Researcher: The target is Protein Smg homolog, from Betaproteobacteria.

Target sequence: MFEVLVYMFENYFESDIHPDHETLSKELFAAGFDQEDINGAFDWYSALESMSEESDAQLGTAGIRIYSEAETKRLSADSLSFMMFLEQAKVLTPAQRELVIDRAMALSQPEVGLEETRWIVLMALWNQDKANDYLFVEDAMFNDNRPTLH

Starting minibinder sequence: SKKKIEDFEEELEEIERITEKIRKILRRGKFKNLRIAFLYMLMYASDDILSEIIEFYNELEESDESEEEKFEKMLEKFIEVKRRDIEKKAQ

Here is the predicted structure of the unmutated complex.
């Protein structure tokens, strides 16, 4: 599943290429990913986008975060240290930390290492910046019909 | 020594590739270009340089400079720190 997420980001989202669901699924299958991993990646990224559009509805508390047994079993010590460092450096807000943890726990793999965590941070913050910019443009231009112009 | 020279050149080419990718993001952007560029620098920063990049970014965010001036300073800082790291490893 995680490898599909990285492939999707690097080959489509990074360049602002958003094919329809069916086209993207077929291209991922042709790239060699199995359908279960593709479906899991779609669900994972759809949830990320939904959560990135929520502004102040998510409550993270400032200060030291206490991790559950499930979280410490899945998230490597290096991953937890990295997120803590980024929060202390004010790269992550408490809400963004919770988003990263939530998306890390939603991966299909038993352990989430530092590499996966760096990618999830990038994807989460990138999507949040995109969602904020989209919301600003939509607020300024519409609640109208979508343009039919290509 | 031939292999050492080839490894050094490969590292320099990687810096150029990363730098050009970041510049392309800036040229496309109606987004927060400094922040997006910074996120990519976090992906390519080794542990040794990560703290220095983050501290510099935080200083730039608080400055009164234009977004383009901040970006150029951030990019110059990344190149400087990364080149220094490569040169140290080549010794």
């Amino acid at each position: 599943m995680f490898e599909v997420l990285v492939y999707m980001f690097e080959n489509y989202f990074e360049s602002d290429i958003h094919p329809d669901h069916e086209t993207l699924s077929k291209e991922l299958f042709a790239a060699g990913f199995d359908q279960e991993d593709i479906n899991g990646a779609f669900d994972w990224y759809s949830a990320l986008e939904s959560m990135s559009e929520e502004s102040d509805a998510q409550l993270g508390t400032a200060g030291i975060r206490i991790y559950s047994e499930a979280e410490t079993k899945r998230l490597s010590a290096d991953s937890l240290s990295f997120m803590m460092f980024l929060e202390q450096a004010k790269v992550l807000t408490p809400a963004q930390r919770e988003l990263v943890i939530d998306r890390a726990m939603a991966l299909s793999q038993p352990e989430v290492g530092l590499e996966e965590t760096r990618w999830i941070v990038l994807m989460a913050l990138w999507n949040q910046d995109k969602a904020n910019d989209y919301l600003f443009v939509e607020d300024a231009m519409f609640n109208d019909n979508r343009p039919t112009l290509h | 020594s031939k292999k050492k020279i080839e490894d050094f050149e490969e590292e320099l080419e990687e810096i150029e590739r990363i730098t050009e990718k970041i510049r392309k993001i800036l040229r496309r952007g109606k987004f927060k270009n400094l922040r997006i560029a910074f996120l990519y620098m976090l992906m390519y920063a080794s542990d040794d340089i990560l703290s220095e990049i983050i501290e510099f970014y935080n200083e730039l965010e608080e400055s009164d400079e234009s977004e383009e001036e901040k970006f150029e300073k951030m990019l110059e800082k990344f190149i400087e720190v990364k080149r220094r790291d490569i040169e140290k490893k080549a010794q």

Modeller: All structures and binding effects here are computed, not measured.

Researcher: Does K30Y/Y40R in the binder do anything to binding at all?

Modeller: Yes, it is predicted to weaken it. In the parent, meaning the best design so far, Y40 on helix 2 lies against target E14 and hydrogen-bonds to it, while loop residue K30 only grazes target D133. The variant has no reliable bound pose. Losing the tyrosine may matter, but this step cannot separate the two replacements.

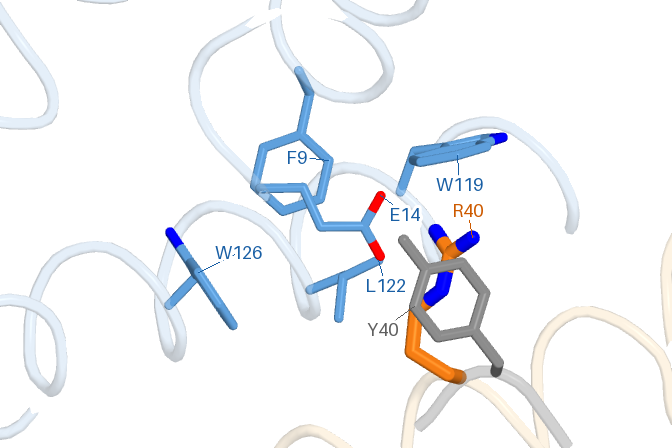
Y40R is shown near target F9, E14 and W126, with the old side chain gray, the new one orange and target residues blue. In every panel, a dashed line is a polar contact in that particular model; the description keeps to bonds found in a majority of the models.

Researcher: Is binding better after Y40L/L50H, or not?

Modeller: No, it's predicted to be far worse. Leucine cannot make binder Y40's hydrogen bond, and histidine puts a polar ring on helix 3 where L50 rests against target F82 and F85. Either could be costly, though the variant can't be placed with confidence.

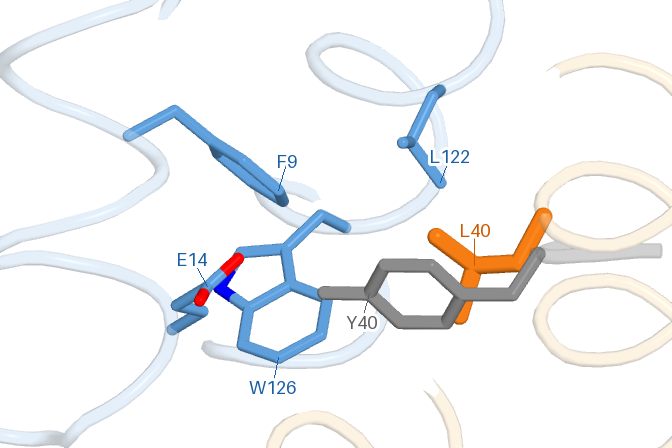
Y40L is shown with target F9, E14, L122 and W126.

Researcher: What's the likely effect of K21A/R35Y?

Modeller: Likely a loss in binding. K21 on binder helix 1 forms a salt bridge with target E14, and R35 on helix 2 forms one with target D129. Removing both positive charges plausibly suits these acidic residues poorly, but there is no dependable pose to check.

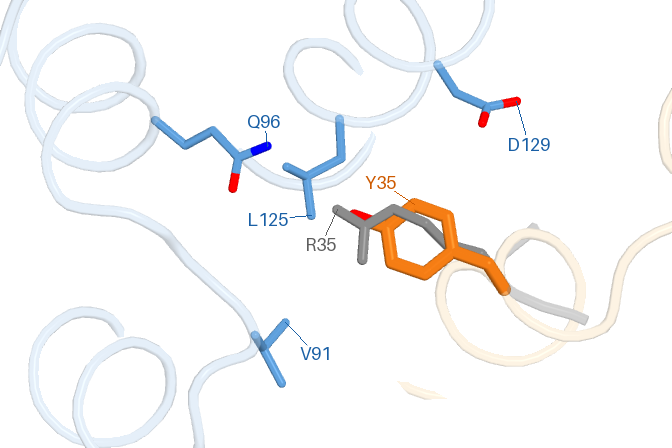
R35Y is shown with target V91, Q96, L125 and D129.

Researcher: What's the binding outcome of K21L?

Modeller: A large predicted reduction. Leucine cannot pair with target E14 as lysine does, and a greasy side chain may be unwelcome beside a carboxylate. With the new pose uncertain, the contacts don't explain why the loss is so large.

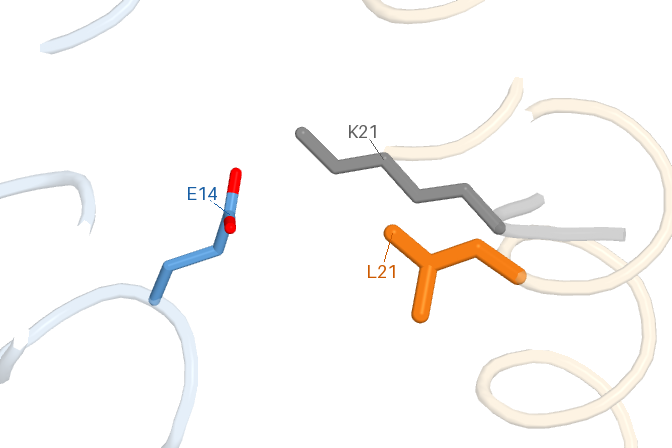
K21L is shown near target E14, with the variant laid onto the parent's pose.

Researcher: Does N58R do anything to binding at all?

Modeller: Not really, it's predicted to be neutral. N58 on binder helix 3 just brushes target A89, and arginine only skims target A89 and K90. The extra length seems to find no useful partner, and the starting design remains the parent.

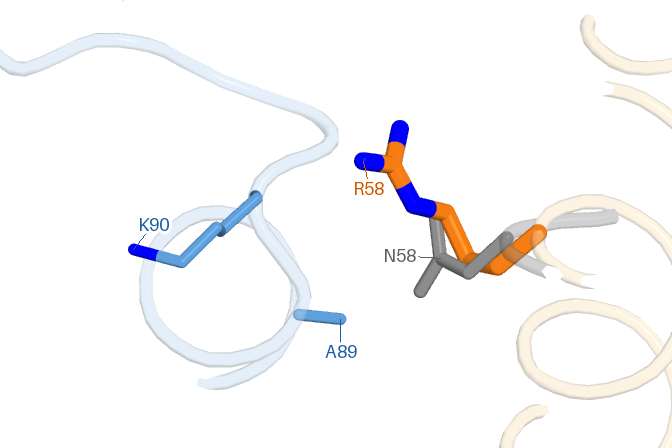
N58R is shown with target A89 and K90.

Researcher: Is binding better after R35L, or not?

Modeller: No, computed binding is much worse. Arginine's packing and salt bridge with target D129 give way to a complex too uncertain to read. Since this replacement comes alone, I infer that the position prefers a long, positive side chain to a branched hydrophobic one.

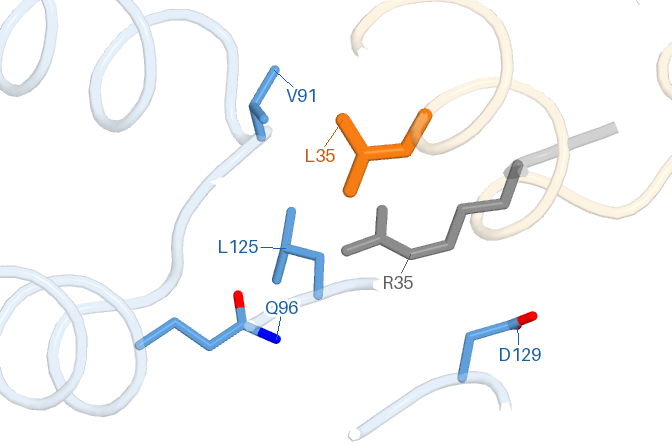
R35L is shown with target V91, Q96, L125 and D129.

Researcher: What's the likely effect of M43L?

Modeller: Likely a gain in binding. At this position on binder helix 2, both side chains nestle against target R118, W119 and L122, so the contacts alone don't explain it. Leucine has fewer rotatable bonds and may lose less freedom on binding. M43L joins the parent.

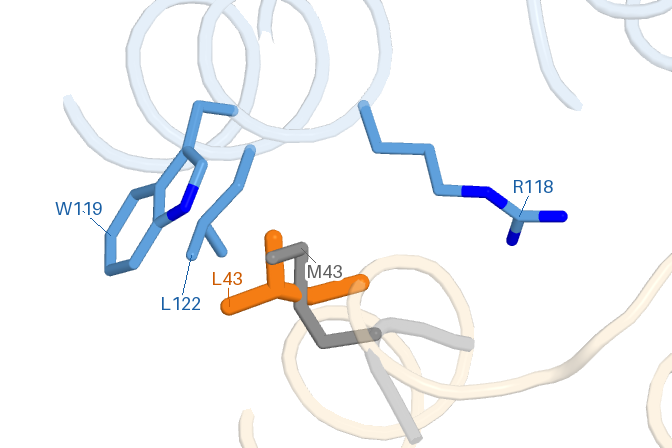
M43L is shown with target R118, W119 and L122.

Researcher: What's the binding outcome of K2R?

Modeller: No meaningful shift is predicted. This position at the start of binder helix 1 makes no lasting target contact with either side chain, and the charge is unchanged. The parent keeps lysine.

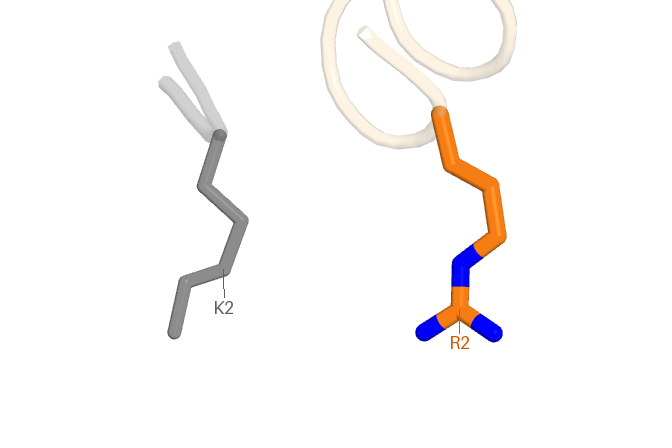
K2R is shown with the parent laid onto the new pose and no target residue close enough to draw.

Researcher: Does I36L do anything to binding at all?

Modeller: Yes, it is predicted to strengthen it. Both isomers, on binder helix 2, lean on target W126, and leucine's branching may fit the indole better. Meanwhile, binder R28 takes over the salt bridge to target E14 from binder K21, so that particular pairing appears dispensable. I36L is carried forward.

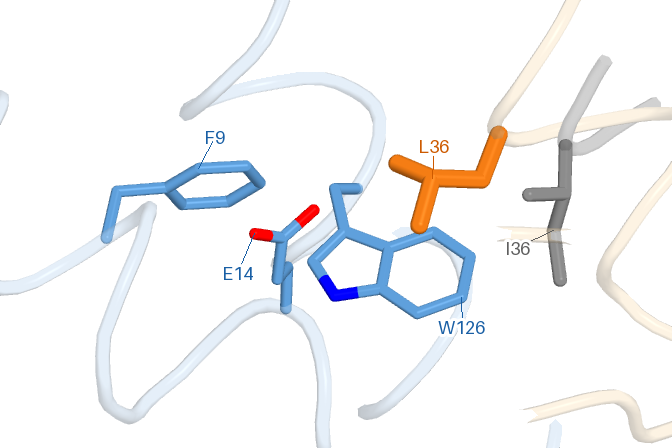
I36L is shown with target F9, E14 and W126.

Researcher: Is binding better after I25M, or not?

Modeller: Better, yes, as modelled. I25 on binder helix 1 hardly reaches target E14, whereas the longer methionine packs against it. The pose also shifts. Binder K21 regains its bridge to target E14, while binder R28 loses its own and a hydrogen bond to target S15. Binder K32 meets target N132, and binder R35 trades its bridge with target D129 for a hydrogen bond to the backbone of target V91. The gain could come from added reach, the rearrangement or both. I25M joins the parent.

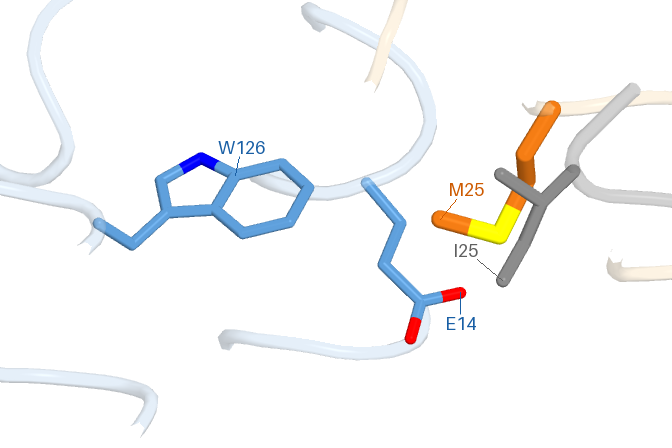
I25M is shown with target E14 and W126.

Researcher: What's the likely effect of R35K/D47A?

Modeller: Likely a gain. Binder K35 keeps arginine's packing and backbone hydrogen bond with target V91, and also lies against target L125. On binder helix 3, D47 bridges to target R118 but sits near the like charge of target D78. Alanine removes both attraction and repulsion, and only grazes target L114.

Elsewhere, binder F38 and L50 pick up target L86 and L114 respectively, while binder K32 and I54 let go of target N132 and F85. Better packing or relieved repulsion could explain the result, but neither replacement is tested alone. Both enter the parent.

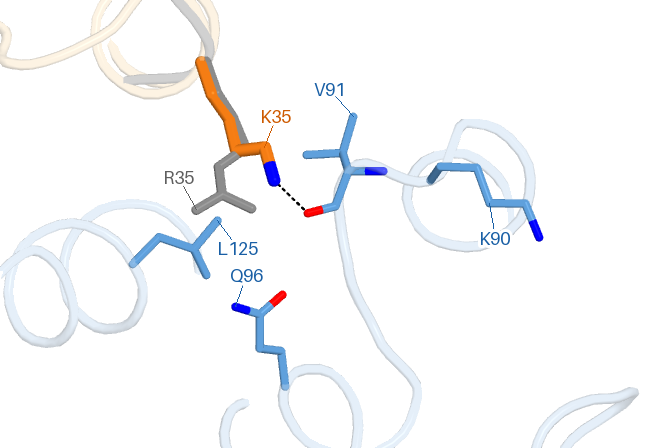
R35K is shown with target K90, V91, Q96 and L125.

Researcher: What's the binding outcome of K2R on this parent?

Modeller: Again, no meaningful shift in the prediction. Neither side chain holds a contact with the target, and the replacement is left out.

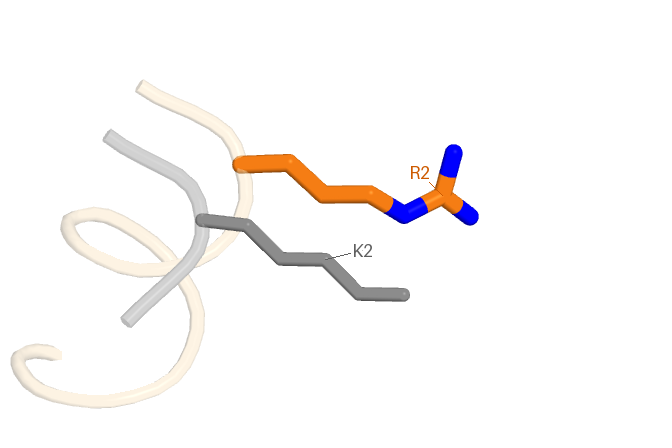
K2R is shown with the current parent laid onto the new pose and no target residue within drawing range.

Researcher: Does K30Q/F38W do anything to binding at all?

Modeller: Yes, it is expected to weaken it. Binder K30 now rests on target E14 and forms a salt bridge with target D16, while glutamine offers only a hydrogen bond to E14's backbone. On binder helix 2, W38 touches target L86 and V91 just as F38 does. Binder L39 gains contact with target V91, but binder I54 loses target L86. The lost charge pair or the bulkier ring could be responsible, and neither replacement is kept.

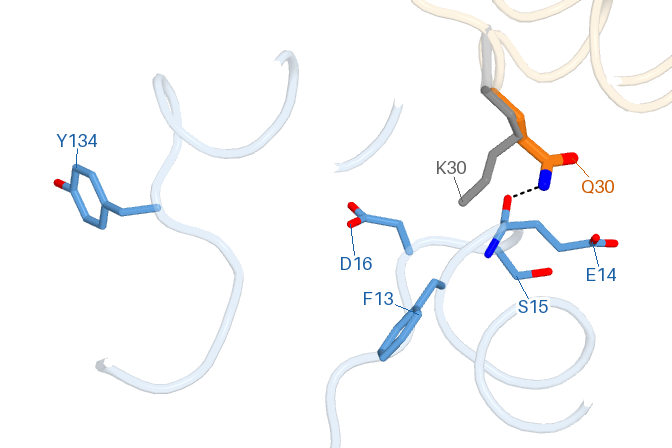
K30Q is shown with target F13, E14, S15, D16 and Y134.

Researcher: Is binding better after I54L, or not?

Modeller: Not better; it's predicted to be about the same. This residue on binder helix 3 exchanges target L86 for target F85 and A89. Binder K32, F38 and L50 also lose their respective contacts with target D129, L86 and L114. Gains and losses may cancel, and the parent stands.

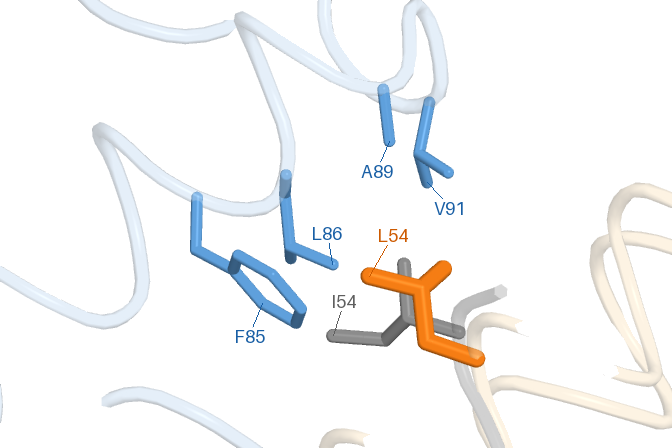
I54L is shown with target F85, L86, A89 and V91.

Researcher: What's the likely effect of L50M?

Modeller: Likely no real change. Methionine retains leucine's contacts with target F82 and L114 and extends to target R118. Binder I54 regains target F85, and binder N58 hydrogen-bonds to the backbone of target A89. Against that, binder F38 loses target L86, and binder K32 leaves target D129 and approaches the positive target K130. It looks like an even trade, and leucine stays.

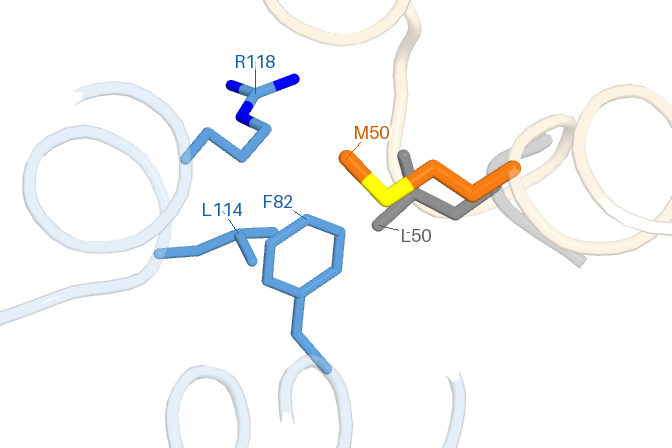
L50M is shown with target F82, L114 and R118.

Researcher: What's the binding outcome of D48S?

Modeller: No meaningful computed shift. Neither aspartate nor serine at this spot on binder helix 3 engages the target steadily, which probably explains why the charge matters little. The parent is unchanged.

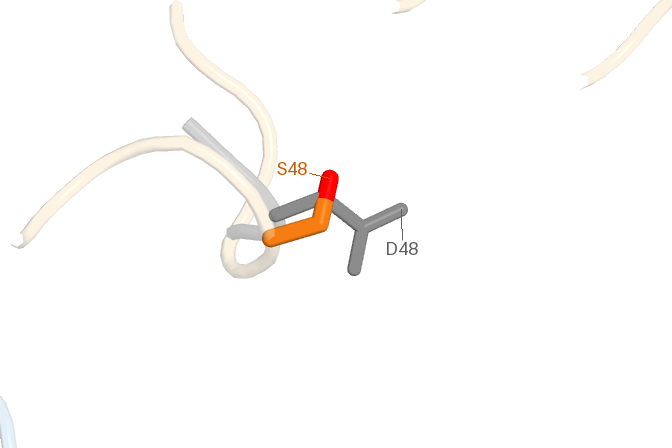
D48S is shown with no target residue near enough to draw.

Researcher: Which design comes out best overall?

Modeller: The one carrying I25M/R35K/I36L/M43L/D47A. It is predicted to bind far better than the start, and its interface is modelled with confidence.

Final sequence: SKKKIEDFEEELEEIERITEKIRKMLRRGKFKNLKLAFLYMLLYASADILSEIIEFYNELEESDESEEEKFEKMLEKFIEVKRRDIEKKAQ

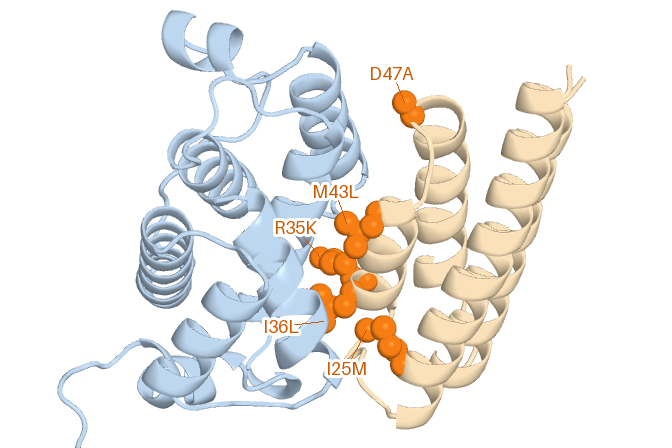
The final complex is shown with the target pale blue, the binder pale orange and side chains that differ from the start as orange spheres.

Researcher: What does this target want from a binder?

Modeller: The predictions favor a hydrophobic face centered on binder helix 2. Its L36, L39 and L43 cover target R118, W119, V121, L122, L125 and W126, with leucine preferred over isoleucine at 36 and methionine at 43. Binder F38, L42, L50, I54 and Y57 cover target F82, L86, V91 and L114. Similar hydrophobic side chains are tolerated at binder 50 and 54, without a predicted gain.

Around that face, the predictions favor binder lysines at 21 and 30 for target E14 and D16, with binder M25 and the hydrogen-bonding Y40 also against E14. Binder 35 does best with a long, positive side chain that can reach the backbone of target V91. A small neutral residue is accepted at binder 47, at least alongside K35, while the backbone of binder L42 and A45 hydrogen-bonds to target R118.

The predictions argue most directly against leucine at binder 21 or 35. They also disfavor replacing binder Y40 or K30, putting histidine at 50 or enlarging F38, though that evidence comes only from paired replacements. Changes away from the interface, at binder 2 and 48, bring no expected benefit.